A tryptophan, its broad ring projecting from a helix, is the landmark of this site on the target, L-rhamnose mutarotase from Micrococcales. The binder is a nanobody, numbered sequentially along its chain, with binding loops CDR1, CDR2 and CDR3. However plausible, all structures and binding effects here are computed, not measured.

Target: MRVCFRSAVDPKYLPEYRKAHAQVWPEMLRELKKAGWHDYTLHLGGDGLLIGIVECDDLDAARARMALAEVNGSWQAEIAKLFPPSEASPDEGFMVMDEVFNLENQLAAAGHDNKGMTK

Starting nanobody: EVQLVESGGGVVQPGGSLRLSCAASGFIFSKSLMYWYRQAAGIERELIASISSDGGAVYVKSVKGRFTISRDNSENTMYLQMNSLRAEDTGLYYCATGSGGVIVKPRNLHWGQGTLVTVSS

Computed backbone of the complex, before any changes:
């Protein structure tokens, strides 16, 4: 299942955020895959808007499995050194967004050979 | 502001049962991932169970099969049913919630004050 969520980064930490995510620890990457995260990408705007897109059957269960992973705990400790404590509400820090348009779904529902149009 | 209040702790014999509650306010409980942590004396807090907004539960091996996490979104309350209690389950039990983590940014947890569980004969 394709999941889209939003978060935010304080614009003054954008350079540090980019640096920290340029080369994530290999063990952290393997643990994400094991926990059910596939095709996971993060997209960062100049104003600090952060969009995550991931293939996951159950995002909350995948997040819960990562919460139990020791390497994720170590990663959290390292990243926390780069950012001051946040007062962000749980509602604002990791918000799943609704899909309101999907081209392939609408093409299939239309019953045409649109997805087969190659000319 | 986020507020979490644990209750239901007490003294119980080995093999006994307790049910903990966590009353939540100051956030949209029904959309939040919730956690139970515990802390034995002289040890850092450890995550023992989590429950997704729709009720999906995950447990550490030491409590799986003995503890059951649940939630009532209409009451903004999370529960931990603890069965077959052992001496090593003694500790201060916290509920928690928070955002972030998992590459996105540092996880920022909000905590209750804890409720004490003592398992002794």
């Amino acid at each position: 299942m394709r999941v889209c969520f939003r978060s935010a980064v304080d614009p003054k930490y954008l350079p540090e955020y980019r640096k920290a995510h340029a080369q994530v620890w290999p063990e952290m990457l393997r643990e994400l895959k094991k926990a059910g995260w596939h095709d996971y990408t993060l997209h960062l705007g100049g104003d600090g808007l952060l969009i995550g897109i991931v293939e996951c059957d159950d995002l909350d269960a995948a997040r819960a499995r990562m919460a139990l992973a020791e390497v994720n705990g170590s990663w959290q400790a390292e990243i926390a050194k780069l950012f001051p404590p946040s007062e962000a509400s749980p509602d604002e820090g990791f918000m799943v967004m609704d899909e309101v348009f999907n081209l392939e779904n609408q093409l299939a529902a239309a019953g045409h050979d649109n997805k087969g149009m190659t000319k | 502001e986020v507020q979490l209040v644990e209750s239901g702790g007490g003294v119980v014999q080995p093999g006994g049962s307790l049910r903990l509650s966590c009353a939540a306010s100051g956030f949209i409980f029904s959309k939040s991932l919730m956690y139970w942590y515990r802390q034995a004396a002289g040890i850092e807090r450890e995550l023992i169970a989590s429950i997704s907004s729709d009720g999906g539960a995950v447990y550490v091996k030491s409590v799986k099969g003995r503890f059951t996490i649940s939630r009532d979104n209409s009451e903004n309350t999370m529960y931990l049913q603890m069965n077959s209690l052992r001496a090593e389950d003694t500790g201060l039990y916290y509920c928690a919630t928070g955002s972030g983590g998992v590459i996105v940014k540092p996880r920022n947890l909000h905590w209750g004050q804890g409720t004490l569980v003592t398992v002794s004969s």

Each mutant edits the baseline, the best nanobody so far.

## Mutant 1: CDR2

The starting design has no reliable pose, so its Ser50 has no known partner. Is p.Ser50Asp bad news for predicted binding?

Prediction: Yes, binding suffers, and serine stays. No dependable contacts emerge to explain why.

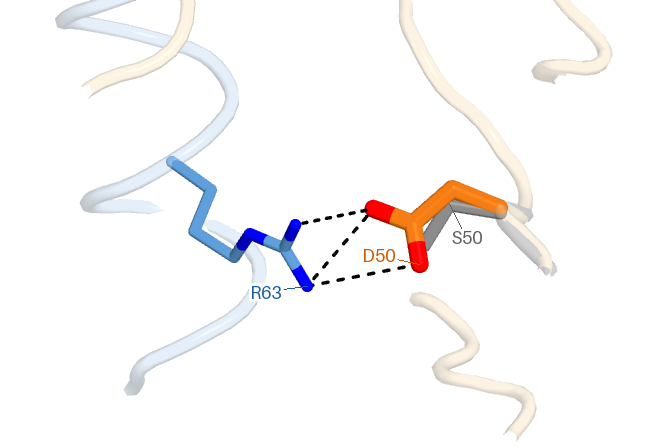
Edit p.Ser50Asp near target Arg63, with the old binder overlaid on the new pose (old side chain gray, new orange, target residues blue). These views use one predicted model apiece and draw its polar contacts as dashes; the text counts only contacts that most of the models share.

## Mutant 2: CDR2

The binder's Val58 cannot be placed either. Should p.Val58Trp be avoided?

Prediction: Yes, binding drops, so valine remains. Docking is still too uncertain to suggest a cause.

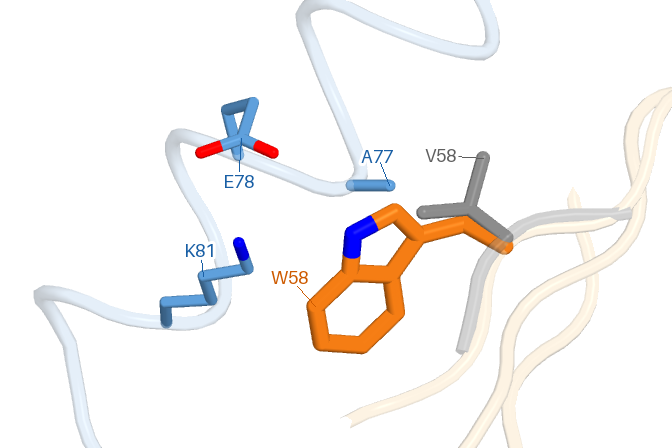
Edit p.Val58Trp near target Ala77, Glu78 and Lys81, overlaid on the new pose.

## Mutant 3: CDR3

Does p.Ser99Val + p.Lys105Met, replacing polar residues whose contacts are unknown, give the target a stronger predicted partner than the baseline?

Prediction: No, a weaker one, and both edits are dropped. The unsettled model cannot apportion blame.

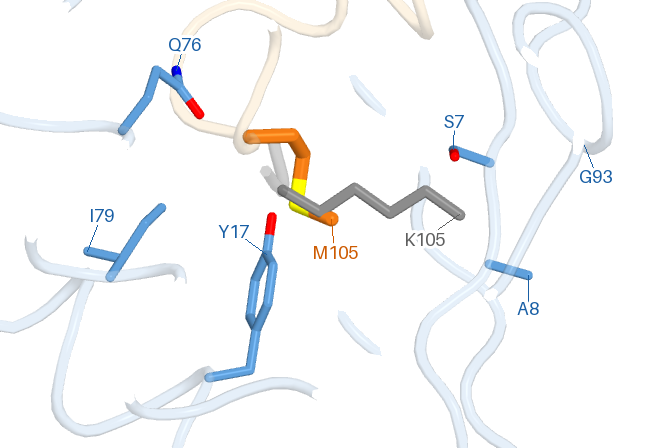
Edit p.Lys105Met near target Ser7, Ala8 and Tyr17.

## Mutant 4: CDR3

The binder's Val102 also lacks trustworthy contacts. Is p.Val102Tyr expected to hurt binding?

Prediction: Yes, binding suffers, and valine stays. The ring may be too large, but no reliable pose confirms this.

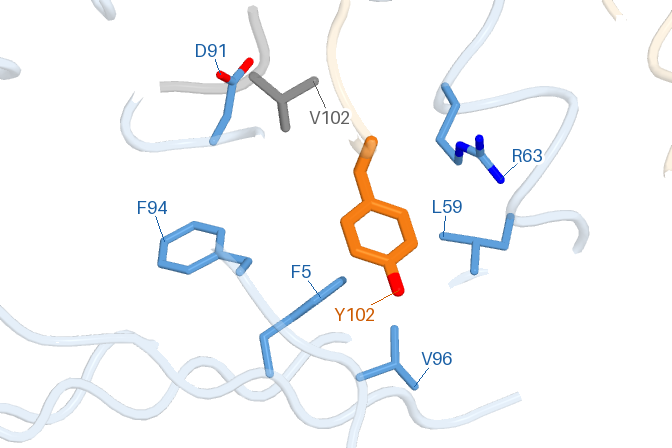
Edit p.Val102Tyr near target Phe5, Arg63 and Phe94, overlaid on the new pose.

## Mutant 5: CDR2

The binder's Asp54 has no established partner. Should the charge reversal p.Asp54Arg be avoided?

Prediction: No, it boosts binding and enters the baseline. The nanobody now docks convincingly, with Arg54 against target Asp58. A positive side chain probably suits this acidic patch, which would repel aspartate.

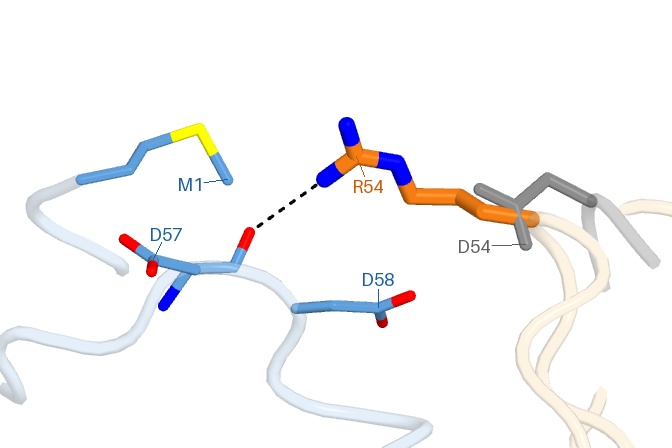
Edit p.Asp54Arg near target Asp57 and Asp58.

## Mutant 6: CDR3

The binder's Asn108 only grazes target Glu87. Does p.Asn108Arg make a stronger predicted partner?

Prediction: No, an equivalent one, so asparagine stays. Arginine hydrogen-bonds to the backbone of target Phe83 and Pro84, perhaps just repaying the cost of immobilizing a long side chain.

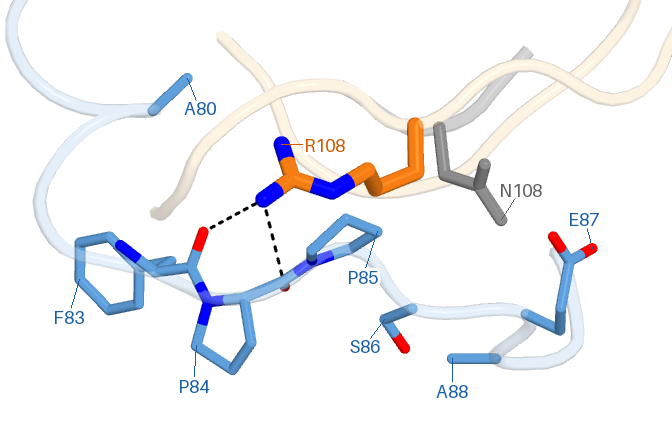
Edit p.Asn108Arg near target Phe83, Pro84 and Glu87.

## Mutant 7: CDR1

The binder's Phe27 rests against target Pro90. Is p.Phe27Pro bad news for modelled binding?

Prediction: Yes, binding suffers, and phenylalanine is retained. Docking becomes uncertain, possibly because the edit removes an aromatic ring from the target's proline and constrains the loop.

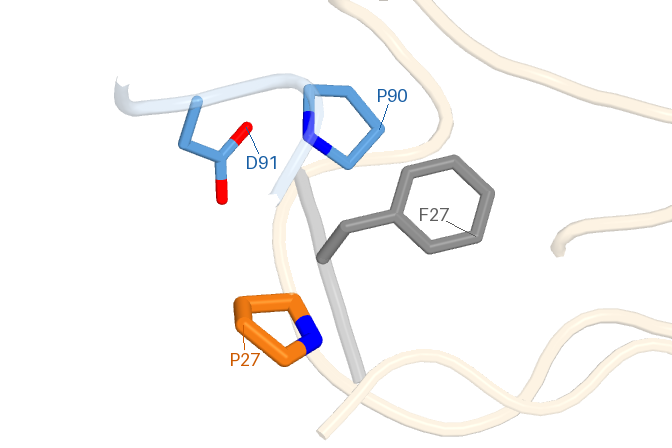
Edit p.Phe27Pro near target Pro90 and Asp91, overlaid on the baseline pose.

## Mutant 8: CDR1 and CDR3

The binder's Lys31 brushes target Asp60, while its Val104 touches target Phe5 and makes a backbone hydrogen bond to target Tyr17. Should p.Lys31Val + p.Val104Trp be avoided?

Prediction: Yes, binding drops, and neither is kept. The pose loses definition. Tryptophan may overfill valine's space, though the edits are not tested separately.

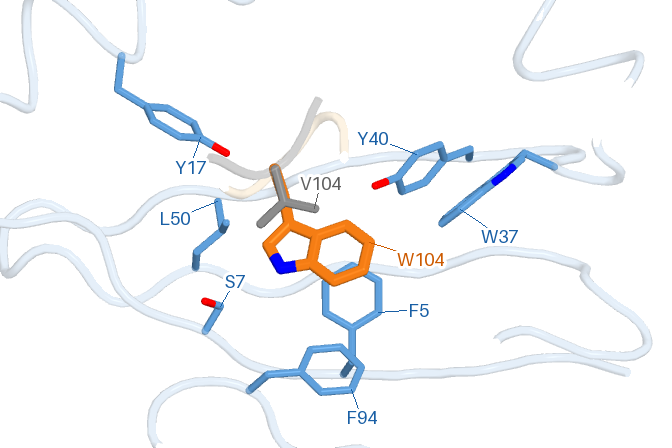
Edit p.Val104Trp near target Phe5, Tyr17 and Leu50.

## Mutant 9: CDR3

The binder's Thr97 meets target Pro90, and its Pro106 nestles against target Ile79, Ala80 and Phe83. Does p.Thr97Trp + p.Pro106Ile yield a stronger predicted partner?

Prediction: No, a far weaker one, so the baseline stands. No credible pose survives. Added bulk, lost proline rigidity or both could be responsible.

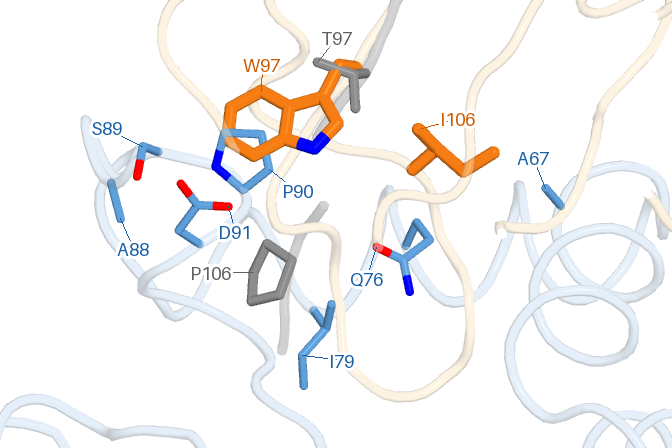
Edits p.Thr97Trp + p.Pro106Ile near target Ile79 and Pro90, overlaid on the baseline pose.

## Mutant 10: CDR3

The backbone of binder Gly100 hydrogen-bonds to target Arg63, and binder Gly101 skims target Gln76. Is p.Gly100Asn + p.Gly101Gln expected to hurt binding?

Prediction: No, good news: binding rises, and both are carried forward. Asn100 keeps the backbone bond. Gln101 hydrogen-bonds to target Ser7 and the backbone of target Gly93, and lies against target Phe94. Filling this partly polar space probably helps, although neither edit is isolated.

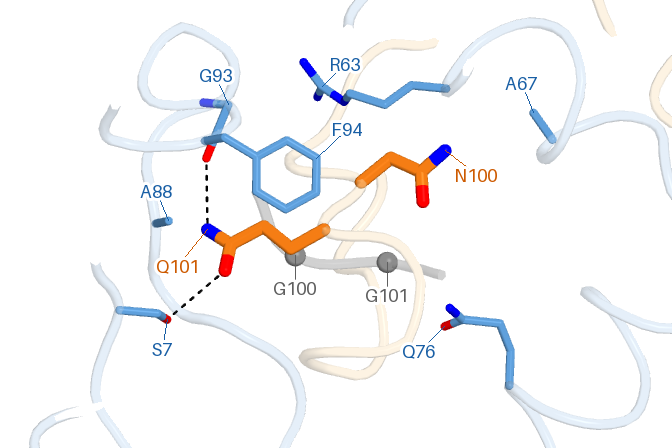
Edits p.Gly100Asn + p.Gly101Gln near target Ser7, Arg63, Gly93 and Phe94.

## Mutant 11: CDR3

The binder's Gln101 bonds to target Ser7 and Gly93, and its Asn108 now to the backbone of target Ser86. Should p.Gln101Met + p.Asn108Lys be avoided?

Prediction: Yes, binding drops, and both are discarded. Methionine contacts target Phe5, Leu59, Arg63 and Phe94, while lysine scarcely reaches target Ser86 and Glu87. The new packing apparently cannot replace the lost hydrogen bonds.

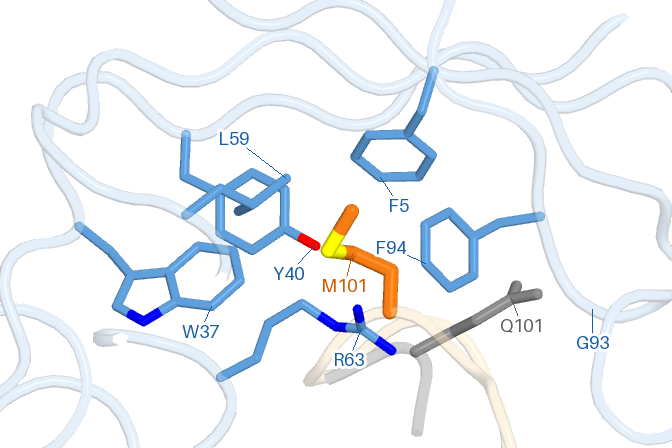
Edit p.Gln101Met near target Phe5, Leu59, Arg63 and Phe94.

## Mutant 12: CDR3

The binder's Ile103 sits among target Val24, Met28, Tyr40 and Trp75, the landmark tryptophan, with its backbone bonded to target His21. Does p.Ile103Leu make a stronger predicted partner?

Prediction: Yes, a stronger partner, which becomes the baseline. Leucine keeps that bond and trades target Met28 for packing against target His21, Leu32 and Leu42. Branching farther from the backbone seems to fit this hydrophobic pocket better.

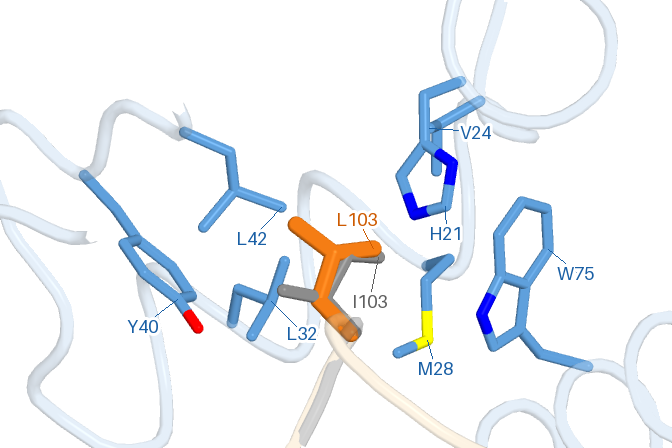
Edit p.Ile103Leu near target His21, Leu32, Leu42 and Trp75.

## Mutant 13: CDR1 and CDR2

The binder's Ser32 lightly touches target Pro90 and Asp91, as its Gly56 does target Ala64. Is p.Ser32His + p.Gly56Thr bad news for predicted binding?

Prediction: No, binding rises, and both join the baseline. His32 leans on target Pro90 and hydrogen-bonds to target Asp91, while Thr56 meets target Ala61. The larger side chains plausibly close gaps at the interface.

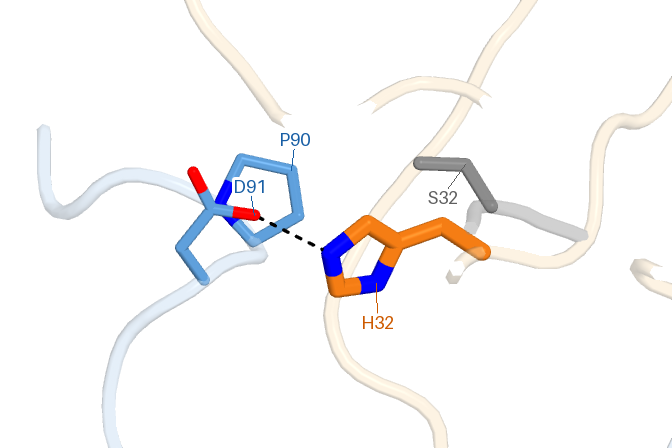
Edit p.Ser32His near target Pro90 and Asp91.

## Mutant 14: CDR1 and CDR3

The binder's His32 engages target Pro90 and Asp91, and its Asn108 holds target Ser86. Should p.His32Ser + p.Asn108Arg be avoided?

Prediction: Yes, binding drops, leaving the baseline unchanged. Serine bonds to the target backbone at Asp91, and arginine at Phe83. Since arginine alone is neutral in mutant 6, losing histidine is the likelier cause.

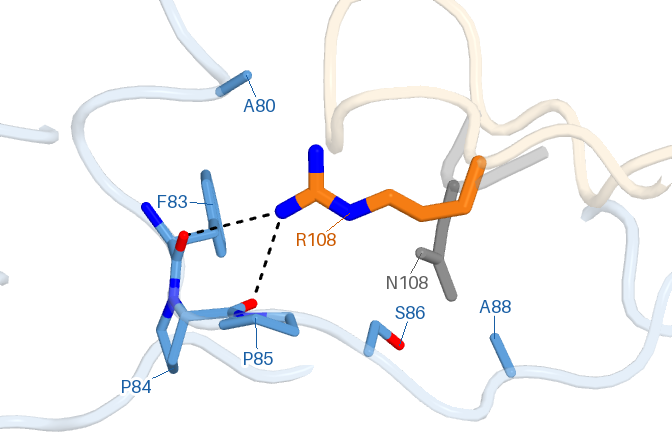
Edit p.Asn108Arg near target Phe83 and Ser86.

## Mutant 15: CDR1 and CDR2

The binder's Ile28 holds target Asp91 through packing and a backbone hydrogen bond, and its Ser50 bonds to the backbone of target Ala64. Does p.Ile28Asn + p.Ser50Trp offer a stronger predicted partner?

Prediction: No, a much weaker one, which is set aside. Asn28 finds no lasting contact. Trp50 presses on target Asp60, Arg63 and Ala64, while binder Leu33, Tyr35 and Ser53 lose contacts with that helix. The ring may act as a wedge, though either edit could contribute.

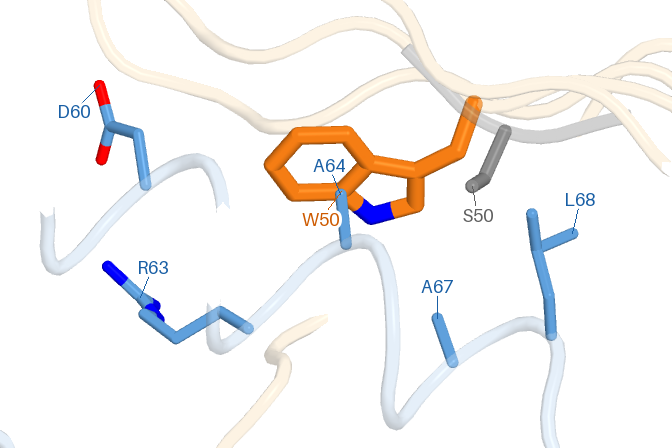
Edit p.Ser50Trp near target Asp60, Arg63 and Ala64.

## Mutant 16: CDR3

The binder's Asn108 touches target Ser86 and bonds to its backbone. Is p.Asn108Leu expected to hurt binding?

Prediction: No, it is neutral, and asparagine stays. Leucine settles against target Pro85, apparently exchanging a polar contact for a comparable nonpolar one.

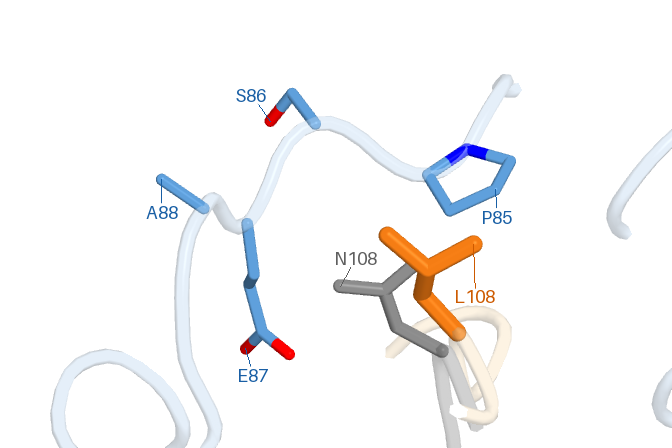
Edit p.Asn108Leu near target Pro85 and Ser86.

## Mutant 17: CDR1

The binder's His32 lies against target Pro90 and bonds to target Asp91. Should p.His32Ser alone be avoided?

Prediction: Yes, binding drops, so histidine remains. Serine bonds to the backbone of target Asp91 but gives up the proline contact. This isolates a benefit of histidine, probably its ability to pack and hydrogen-bond at once.

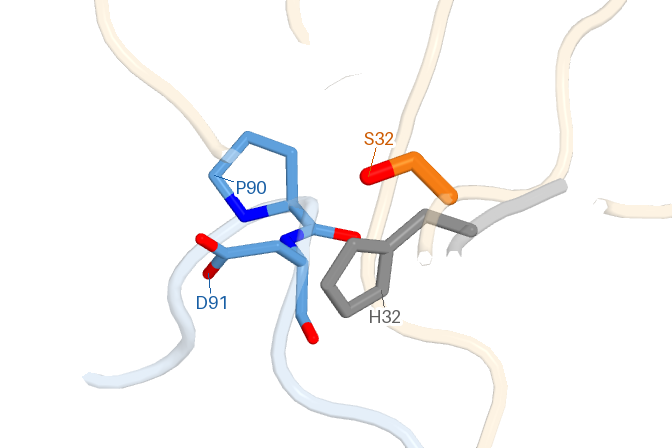
Edit p.His32Ser near target Pro90 and Asp91.

## The resulting design

Mutant 13 is the best overall, with predicted binding far better than the start's. It carries p.Ser32His + p.Asp54Arg + p.Gly56Thr + p.Gly100Asn + p.Gly101Gln + p.Ile103Leu.

Final nanobody: EVQLVESGGGVVQPGGSLRLSCAASGFIFSKHLMYWYRQAAGIERELIASISSRGTAVYVKSVKGRFTISRDNSENTMYLQMNSLRAEDTGLYYCATGSNQVLVKPRNLHWGQGTLVTVSS

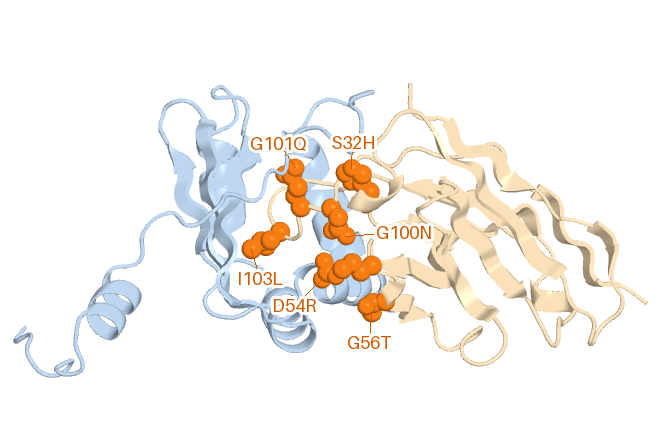
The whole complex, target pale blue and binder pale orange, with side chains that differ from the start as orange spheres.

## What this target wants

In CDR3, the predictions favor moderately sized hydrophobic residues: Val102 against target Trp37, Leu103 in the pocket beside target Trp75, Val104 against target Phe5, and Pro106 against target Ile79 and Phe83. Beside them they favor Asn100 with Gln101, whose amide reaches target Ser7.

In CDR1, they favor rings, Phe27 and His32, around target Pro90. In CDR2, they favor positive Arg54, which forms a salt bridge with target Asp58 in the final model, and small, polar Ser50 against the neighbouring helix. Binder position 108 is tolerant, with asparagine, arginine and leucine faring similarly.

The predictions discourage aspartate at binder positions 50 and 54, removing the rings at 27 and 32, and putting large aromatics in place of compact residues. Every mutant that adds tryptophan or tyrosine, at 50, 58, 97, 102 or 104, fares worse, although only 58 and 102 are tested alone.